A tryptophan on a target helix, with a tyrosine and a proline nearby, marks one end of the site we are looking at. The target is a bacterial antibiotic biosynthesis monooxygenase, and the binder is a helical miniprotein of 94 residues. Nobody has made or tested these binders, so every structure and binding effect is a prediction.

Here is the target: MQSQTLLMNVKDDFEADFVGGLPALMRETSSSPGARSVRAFRNAESANAILFVEEWESEAAFKTYIAWRTERGDMARLAQMLSKPAEITTWSTATQAVSGNARSP

And here is the starting binder: MSASEEFFRMFAEAHEGADPEEVISILIEQFLNRVRMILAVGKHNGDLKKAREEIEEAIRSFTRELYALAEYYDDRDIERFFKKNGLKFRRRRR

A model of the two together, with the target as the first chain:
Amino acid sequence: MQSQTLLMNVKDDFEADFVGGLPALMRETSSSPGARSVRAFRNAESANAILFVEEWESEAAFKTYIAWRTERGDMARLAQMLSKPAEITTWSTATQAVSGNARSP
Amino acid sequence: MSASEEFFRMFAEAHEGADPEEVISILIEQFLNRVRMILAVGKHNGDLKKAREEIEEAIRSFTRELYALAEYYDDRDIERFFKKNGLKFRRRRR
Repeated sequence: MQSQTLLMNVKDDFEADFVGGLPALMRETSSSPGARSVRAFRNAESANAILFVEEWESEAAFKTYIAWRTERGDMARLAQMLSKPAEITTWSTATQAVSGNARSP
Repeated sequence: MSASEEFFRMFAEAHEGADPEEVISILIEQFLNRVRMILAVGKHNGDLKKAREEIEEAIRSFTRELYALAEYYDDRDIERFFKKNGLKFRRRRR
């Protein structure tokens, strides 16, 4: 299992549209094969900075989802809404035995 | 096989046994959000021609996704869904 953070700095002109689309985006992402959890946070001092925290069963599952988004033109369109490139980082567990929600079959 | 076809095979497998209406509602929400984002960017750029072209592709992709989804469901699950909603299903294969 891997965690990804995605930091998106949304242009003022696109904030309303981007934030208004978050429920649909989150539902689709969390429904994607291999997605374990998806959360989104606004930066407390810059509301246009939005951090996604995601957990995926594997890097392959995450990459398959991104490839699908890319083929649809979603990633290119997203880039036009951002003031700088999205910052996507992959993380592994740094500590043992951290409590979290288990996904039920 | 395209990335979309591979994705929907995995998506259908991951949602095996789920209510088809719920799965279809997810696709509808995503399609509407995709169109909203296309229009938002087109309005910002003043490029109506590109926005129209992308919406036409979004419609084509969505239609293909619906047919692919129906192809991955068991015929009994699809028949049960259509009977529940008082509909008849006609599958198209390509």

That tryptophan is W68. The binder's first helix lies against it, while its second runs past the target's R27 toward R77, M81 and F14. Changes are always to the binder, and we compare each design with the parent sequence, the best so far.

We begin with A3F and Q30I. A3 makes a backbone hydrogen bond to the target's E71, and Q30 hydrogen-bonds to its E28. Predicted binding after these changes is about the same, so the parent stays. F3 rests on A67 and E71, and I30 on E28. Added nonpolar contact may just offset the lost hydrogen bonds.

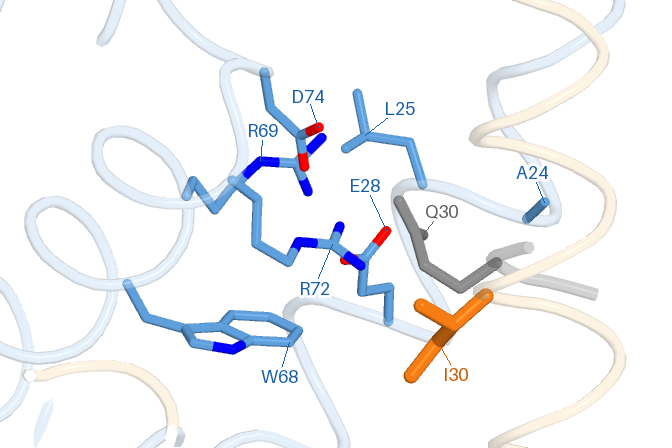
Q30I near the target's E28, W68 and R72, with the old side chain gray, the new one orange and target residues blue. Dashes in these pictures mark polar contacts in a single prediction; only those that persist from model to model count as bonds in the text.

Next come A14L, S25M, I26M and I38L. A14 touches the target's P33, S25 and I26 meet R27, and I38 touches R77. What these changes do, basically, is reduce predicted binding sharply. The leucines keep their partners, but M25 loses the hydrogen bond to R27 and M26 shifts to S31. We cannot single out a cause.

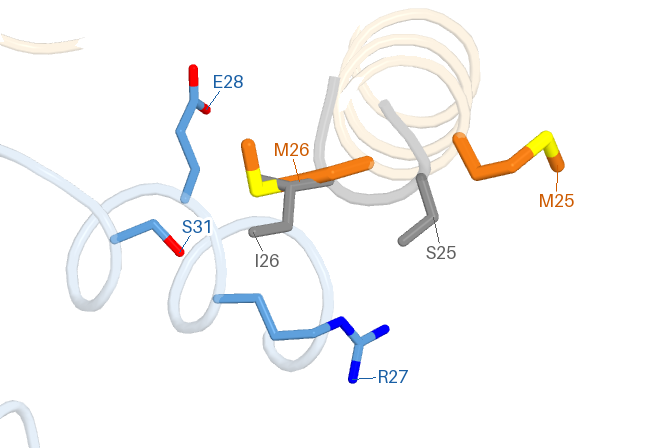
I26M and S25M with the target's R27, E28 and S31.

Now take S25E and R76K. S25 hydrogen-bonds to the target's R27, while binder R76 has no lasting partner. Should these be adopted, the target is expected to be held more tightly, so this becomes the parent. Neither new residue makes a stable contact, though binder N33 now reaches E28 and M37 reaches D74. E25 may attract R27 from a distance, but the contacts don't explain the gain.

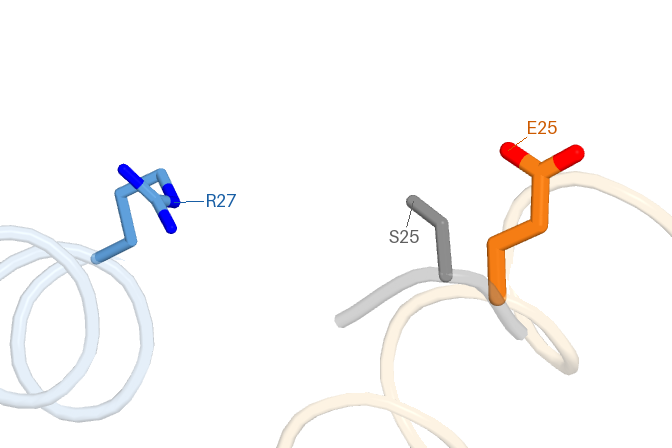
S25E with the target's R27.

Then we have A3L and F7S. A3 touches the target's A67 and E71, and F7 nestles among S32, P33, T64, Y65 and W68. With these changes, the binder likely ranks far below the parent in predicted binding. L3 keeps only E71, and S7 only W68. Serine is probably too small to cover what the ring did.

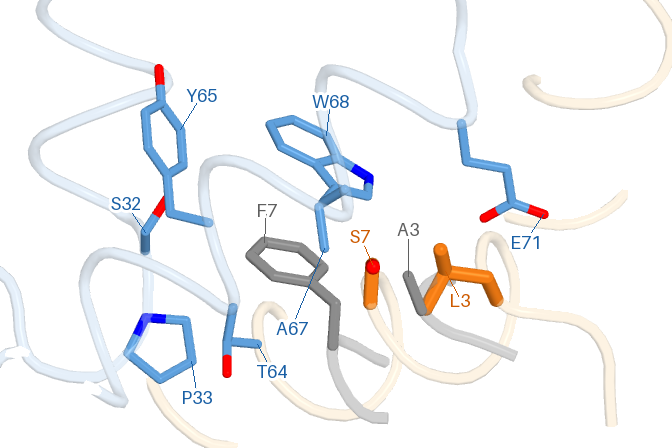
F7S and A3L with the target's P33, Y65, W68 and E71.

F7E changes that same ring, alongside E54D at a salt bridge to the target's R77. The modelled complex is likely much looser than the parent's. D54 keeps the bridge. E7 touches T64 and hydrogen-bonds to the W68 backbone, but leaves P33 and Y65. A charge seems poorly suited to this largely nonpolar patch.

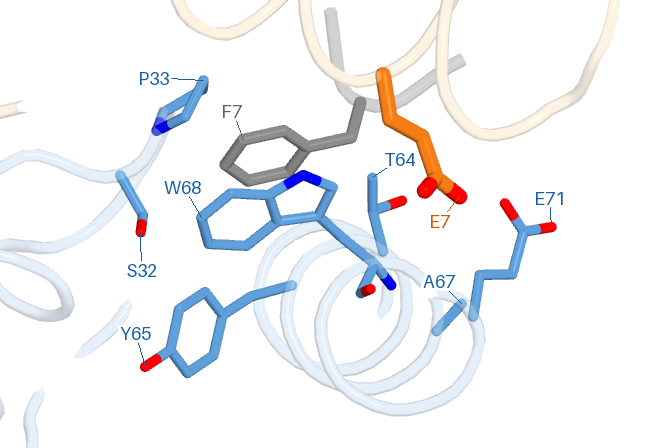
F7E with the target's P33, T64, Y65 and W68.

F11H and A14L alter binder residues that both lean on the target's P33. Computed binding after them is weaker. Both replacements still touch P33, while binder I26 loses S31. Histidine's polarity or leucine's bulk could be responsible; the contacts don't settle it.

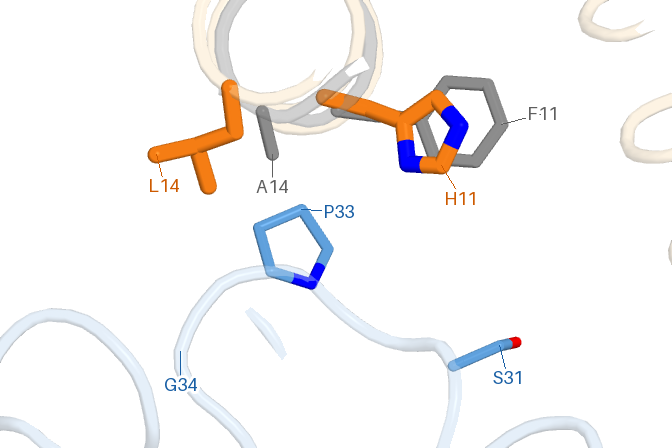
F11H and A14L with the target's S31, P33 and G34.

Consider F7L and F11I, replacing the rings that lie against the target's W68 and P33. What they do, basically, is cut predicted binding heavily. Neither new side chain holds a contact, and binder Q30 loses W68 and R72. Being hydrophobic is apparently not enough here.

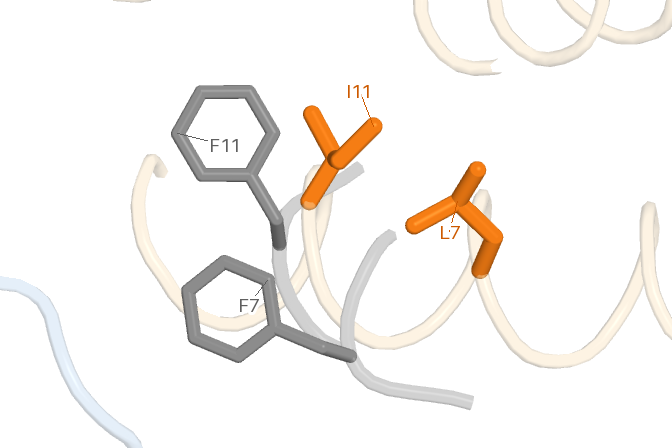
F7L and F11I, with the old binder laid onto the new pose and no target residues drawn.

The next design combines E6D, F7V, I38P and E54Y. E6 touches the target's T64, F7 sits by W68, and I38 and E54 meet R77. Should these be adopted, the target is predicted to be held far more weakly. The binder cannot be placed reliably, so we have no contacts to read. Proline may well disrupt the second helix just as the first loses its ring.

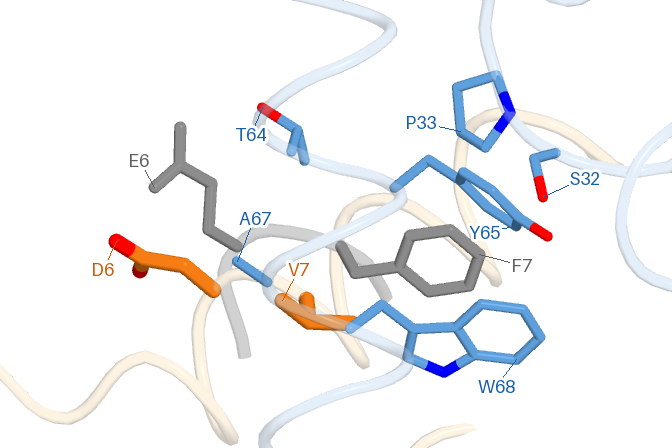
F7V and E6D with the target's P33, T64, Y65 and W68.

We turn to F7K, again at the ring beside the target's W68, and K43S, at a salt bridge to its D17. With these, the binder likely falls far below the parent in computed binding. K7 brushes S32 and W68 and hydrogen-bonds to S31 and the E28 backbone, while S43 finds no partner. The new bonds evidently don't repay the lost ring and bridge.

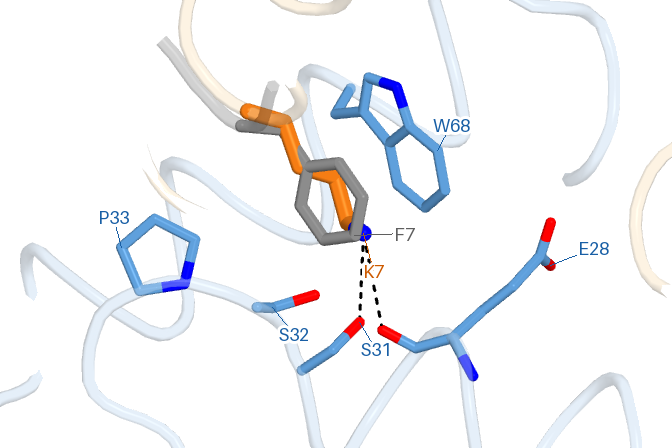
F7K with the target's E28, S31, S32 and W68, the old binder laid onto the new pose.

Now we pair F7M with A14L, where both old residues touch the target's P33. The predicted complex is likely looser than the parent's. M7 retains P33, T64 and W68 but loses S32 and Y65, and L14 only grazes P33. Flexible methionine may partly imitate the ring, although leucine could share the cost.

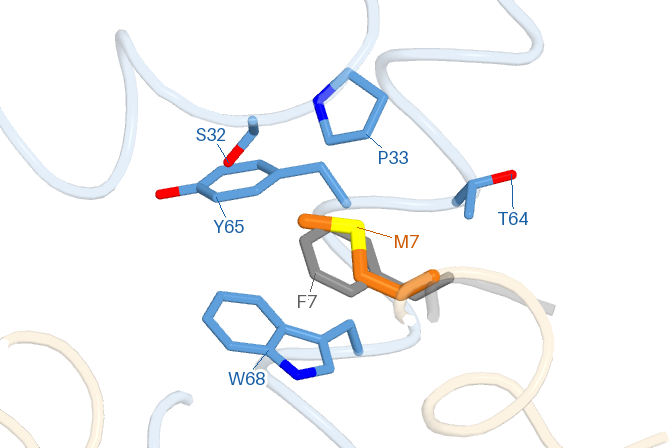
F7M with the target's P33, T64, Y65 and W68.

Next are H15N, A18R, M37L and V41I. H15 skims the target's S31, A18 has no regular partner, M37 lies against D74, R77, L78 and M81, and V41 touches R77. Predicted binding after these changes is stronger, and this becomes the parent. N15 and R18 hydrogen-bond to S31, although R18 sits near the like-charged R27. L37 meets D17 and M81, and the larger I41 spans F14, R77, Q80 and M81. Both the polar bonds and the fuller packing may contribute.

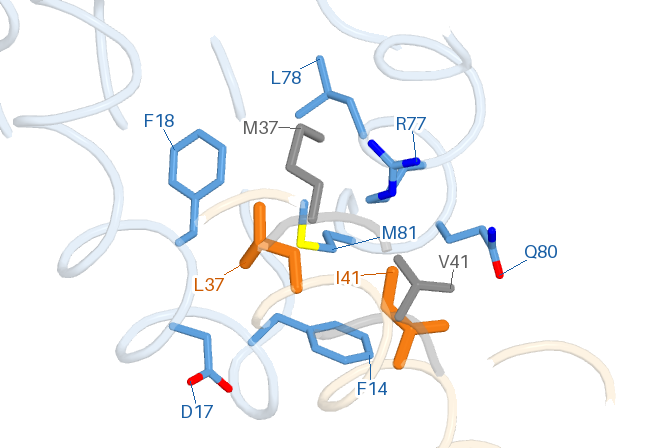
M37L and V41I with the target's F14, D17, R77, Q80 and M81.

On to A3I and S4G. A3 now just grazes the target's E71, while S4 hydrogen-bonds to W68 and E71. What these changes do, basically, is boost predicted binding, so we carry them forward. I3 rests against E71, and G4 only skims W68. Glycine may let the helix end settle differently, but with hydrogen bonds lost, the contacts offer no clear explanation.

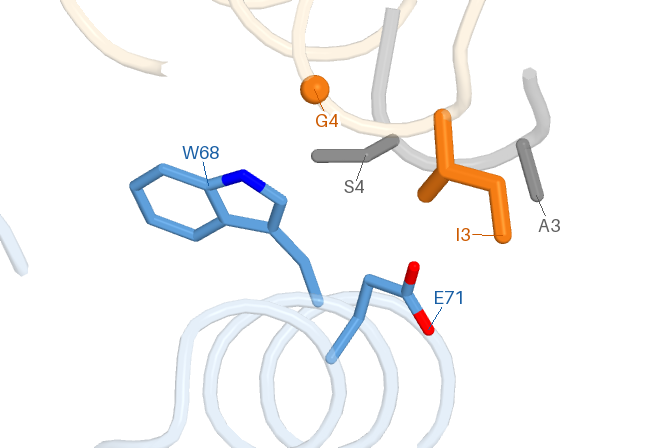
S4G and A3I with the target's W68 and E71.

Then come I26M and L37I. I26 lies on the target's R27 and E28, and L37 on D17 and M81. Should these be adopted, the target is expected to be held more weakly, so the parent stays. M26 trades E28 for S31, while I37 keeps the same partners. Methionine's flexibility, or isoleucine's branching close to the helix backbone, may be the cost.

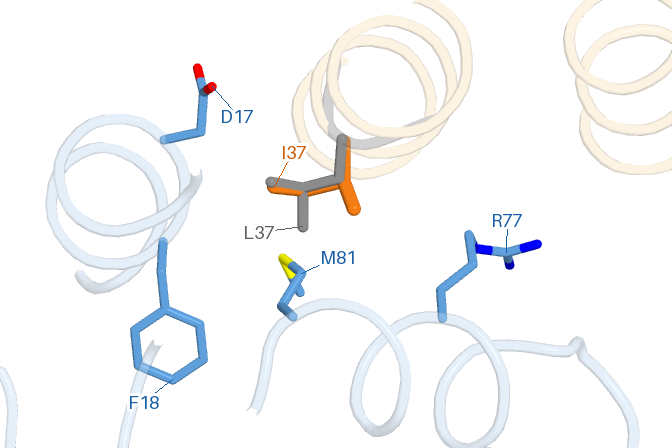
L37I with the target's D17, F18, R77 and M81.

Take F7I and E54R. F7 now contacts the target's P33, Y65 and W68, and E54 lightly touches R77. With these, the binder likely ranks below the parent in predicted binding. I7 meets T64 and W68 but misses P33 and Y65, and R54 has no stable partner. Losing the ring and putting positive charge near R77 could both hurt.

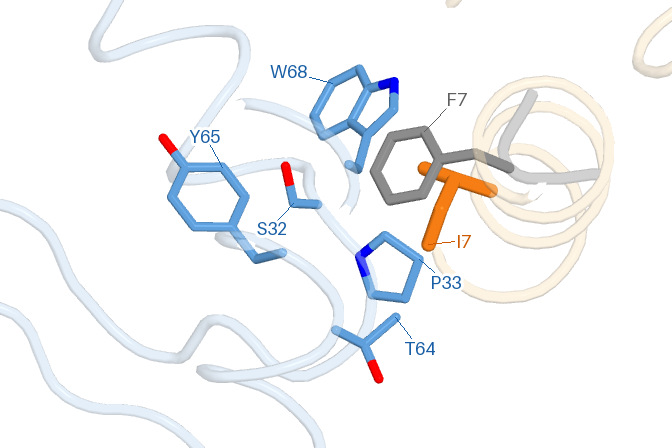
F7I with the target's P33, T64, Y65 and W68.

F7E returns at that ring, this time with R34K. Binder R34 lies against the target's R72 and forms a salt bridge with D74. The computed complex is likely far looser than the parent's. K34 keeps the bridge and leans on R77, while E7 again loses P33 and Y65, which makes it the likelier cause.

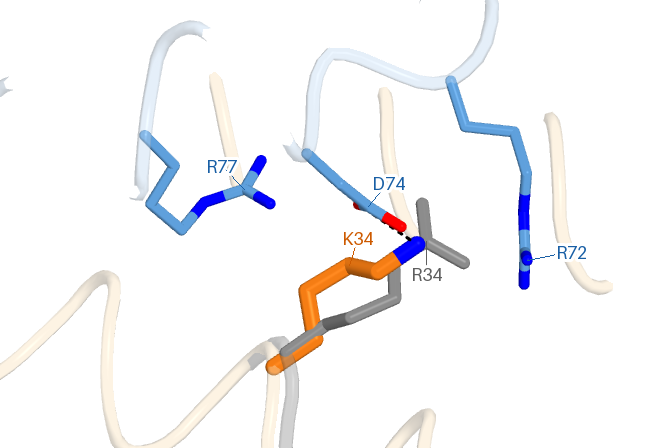
R34K with the target's R72, D74 and R77.

Now consider I26M with R34Q. I26 touches the target's R27 and E28, and R34 bridges to D74 despite the positive R72 and R77 nearby. Predicted binding after these changes is weaker. M26 adds S31, and Q34 hydrogen-bonds to R77 but gives up the bridge. That bridge may outweigh the repulsion, though I26M also appears in other weaker designs.

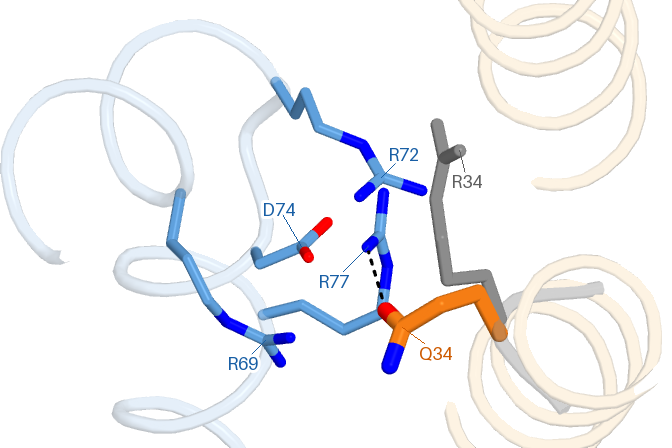
R34Q with the target's R72, D74 and R77.

The best design, then, carries A3I, S4G, H15N, A18R, S25E, M37L, V41I and R76K. Its predicted binding is far better than the starting binder's, and its interface is modelled with confidence.

Here is its sequence: MSIGEEFFRMFAEANEGRDPEEVIEILIEQFLNRVRLILAIGKHNGDLKKAREEIEEAIRSFTRELYALAEYYDDKDIERFFKKNGLKFRRRRR

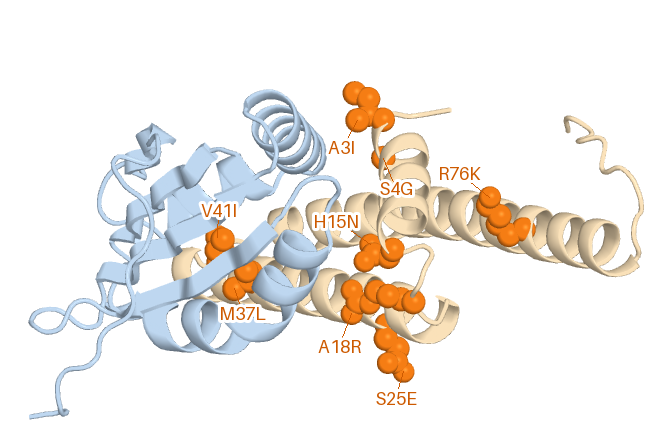
The whole final complex, with the target pale blue, the binder pale orange and side chains that differ from the start as orange spheres.

So what does this target want? Changes always came in groups, so individual credit is an inference. Most consistently, the predictions favor phenylalanine at binder position 7, against the target's P33, Y65 and W68; every design replacing it fares worse. They also favor an aromatic F11 and a small A14 along the target's S31 to P33 stretch, with hydrogen-bonding side chains at 15 and 18 for S31. Isoleucine and glycine are favored together at 3 and 4.

On the second helix, they favor I26 against the target's R27 and E28, R34 bridging to D74, and nonpolar L37 and I41 over M81 and its neighbors. Binder E29, H44 and N45 supply polar contacts to R27, D13 and Q80, but were never varied. The predictions argue against small, charged or aliphatic replacements at 7, leucine at 14, methionine at 26 and, more tentatively, proline within the second helix.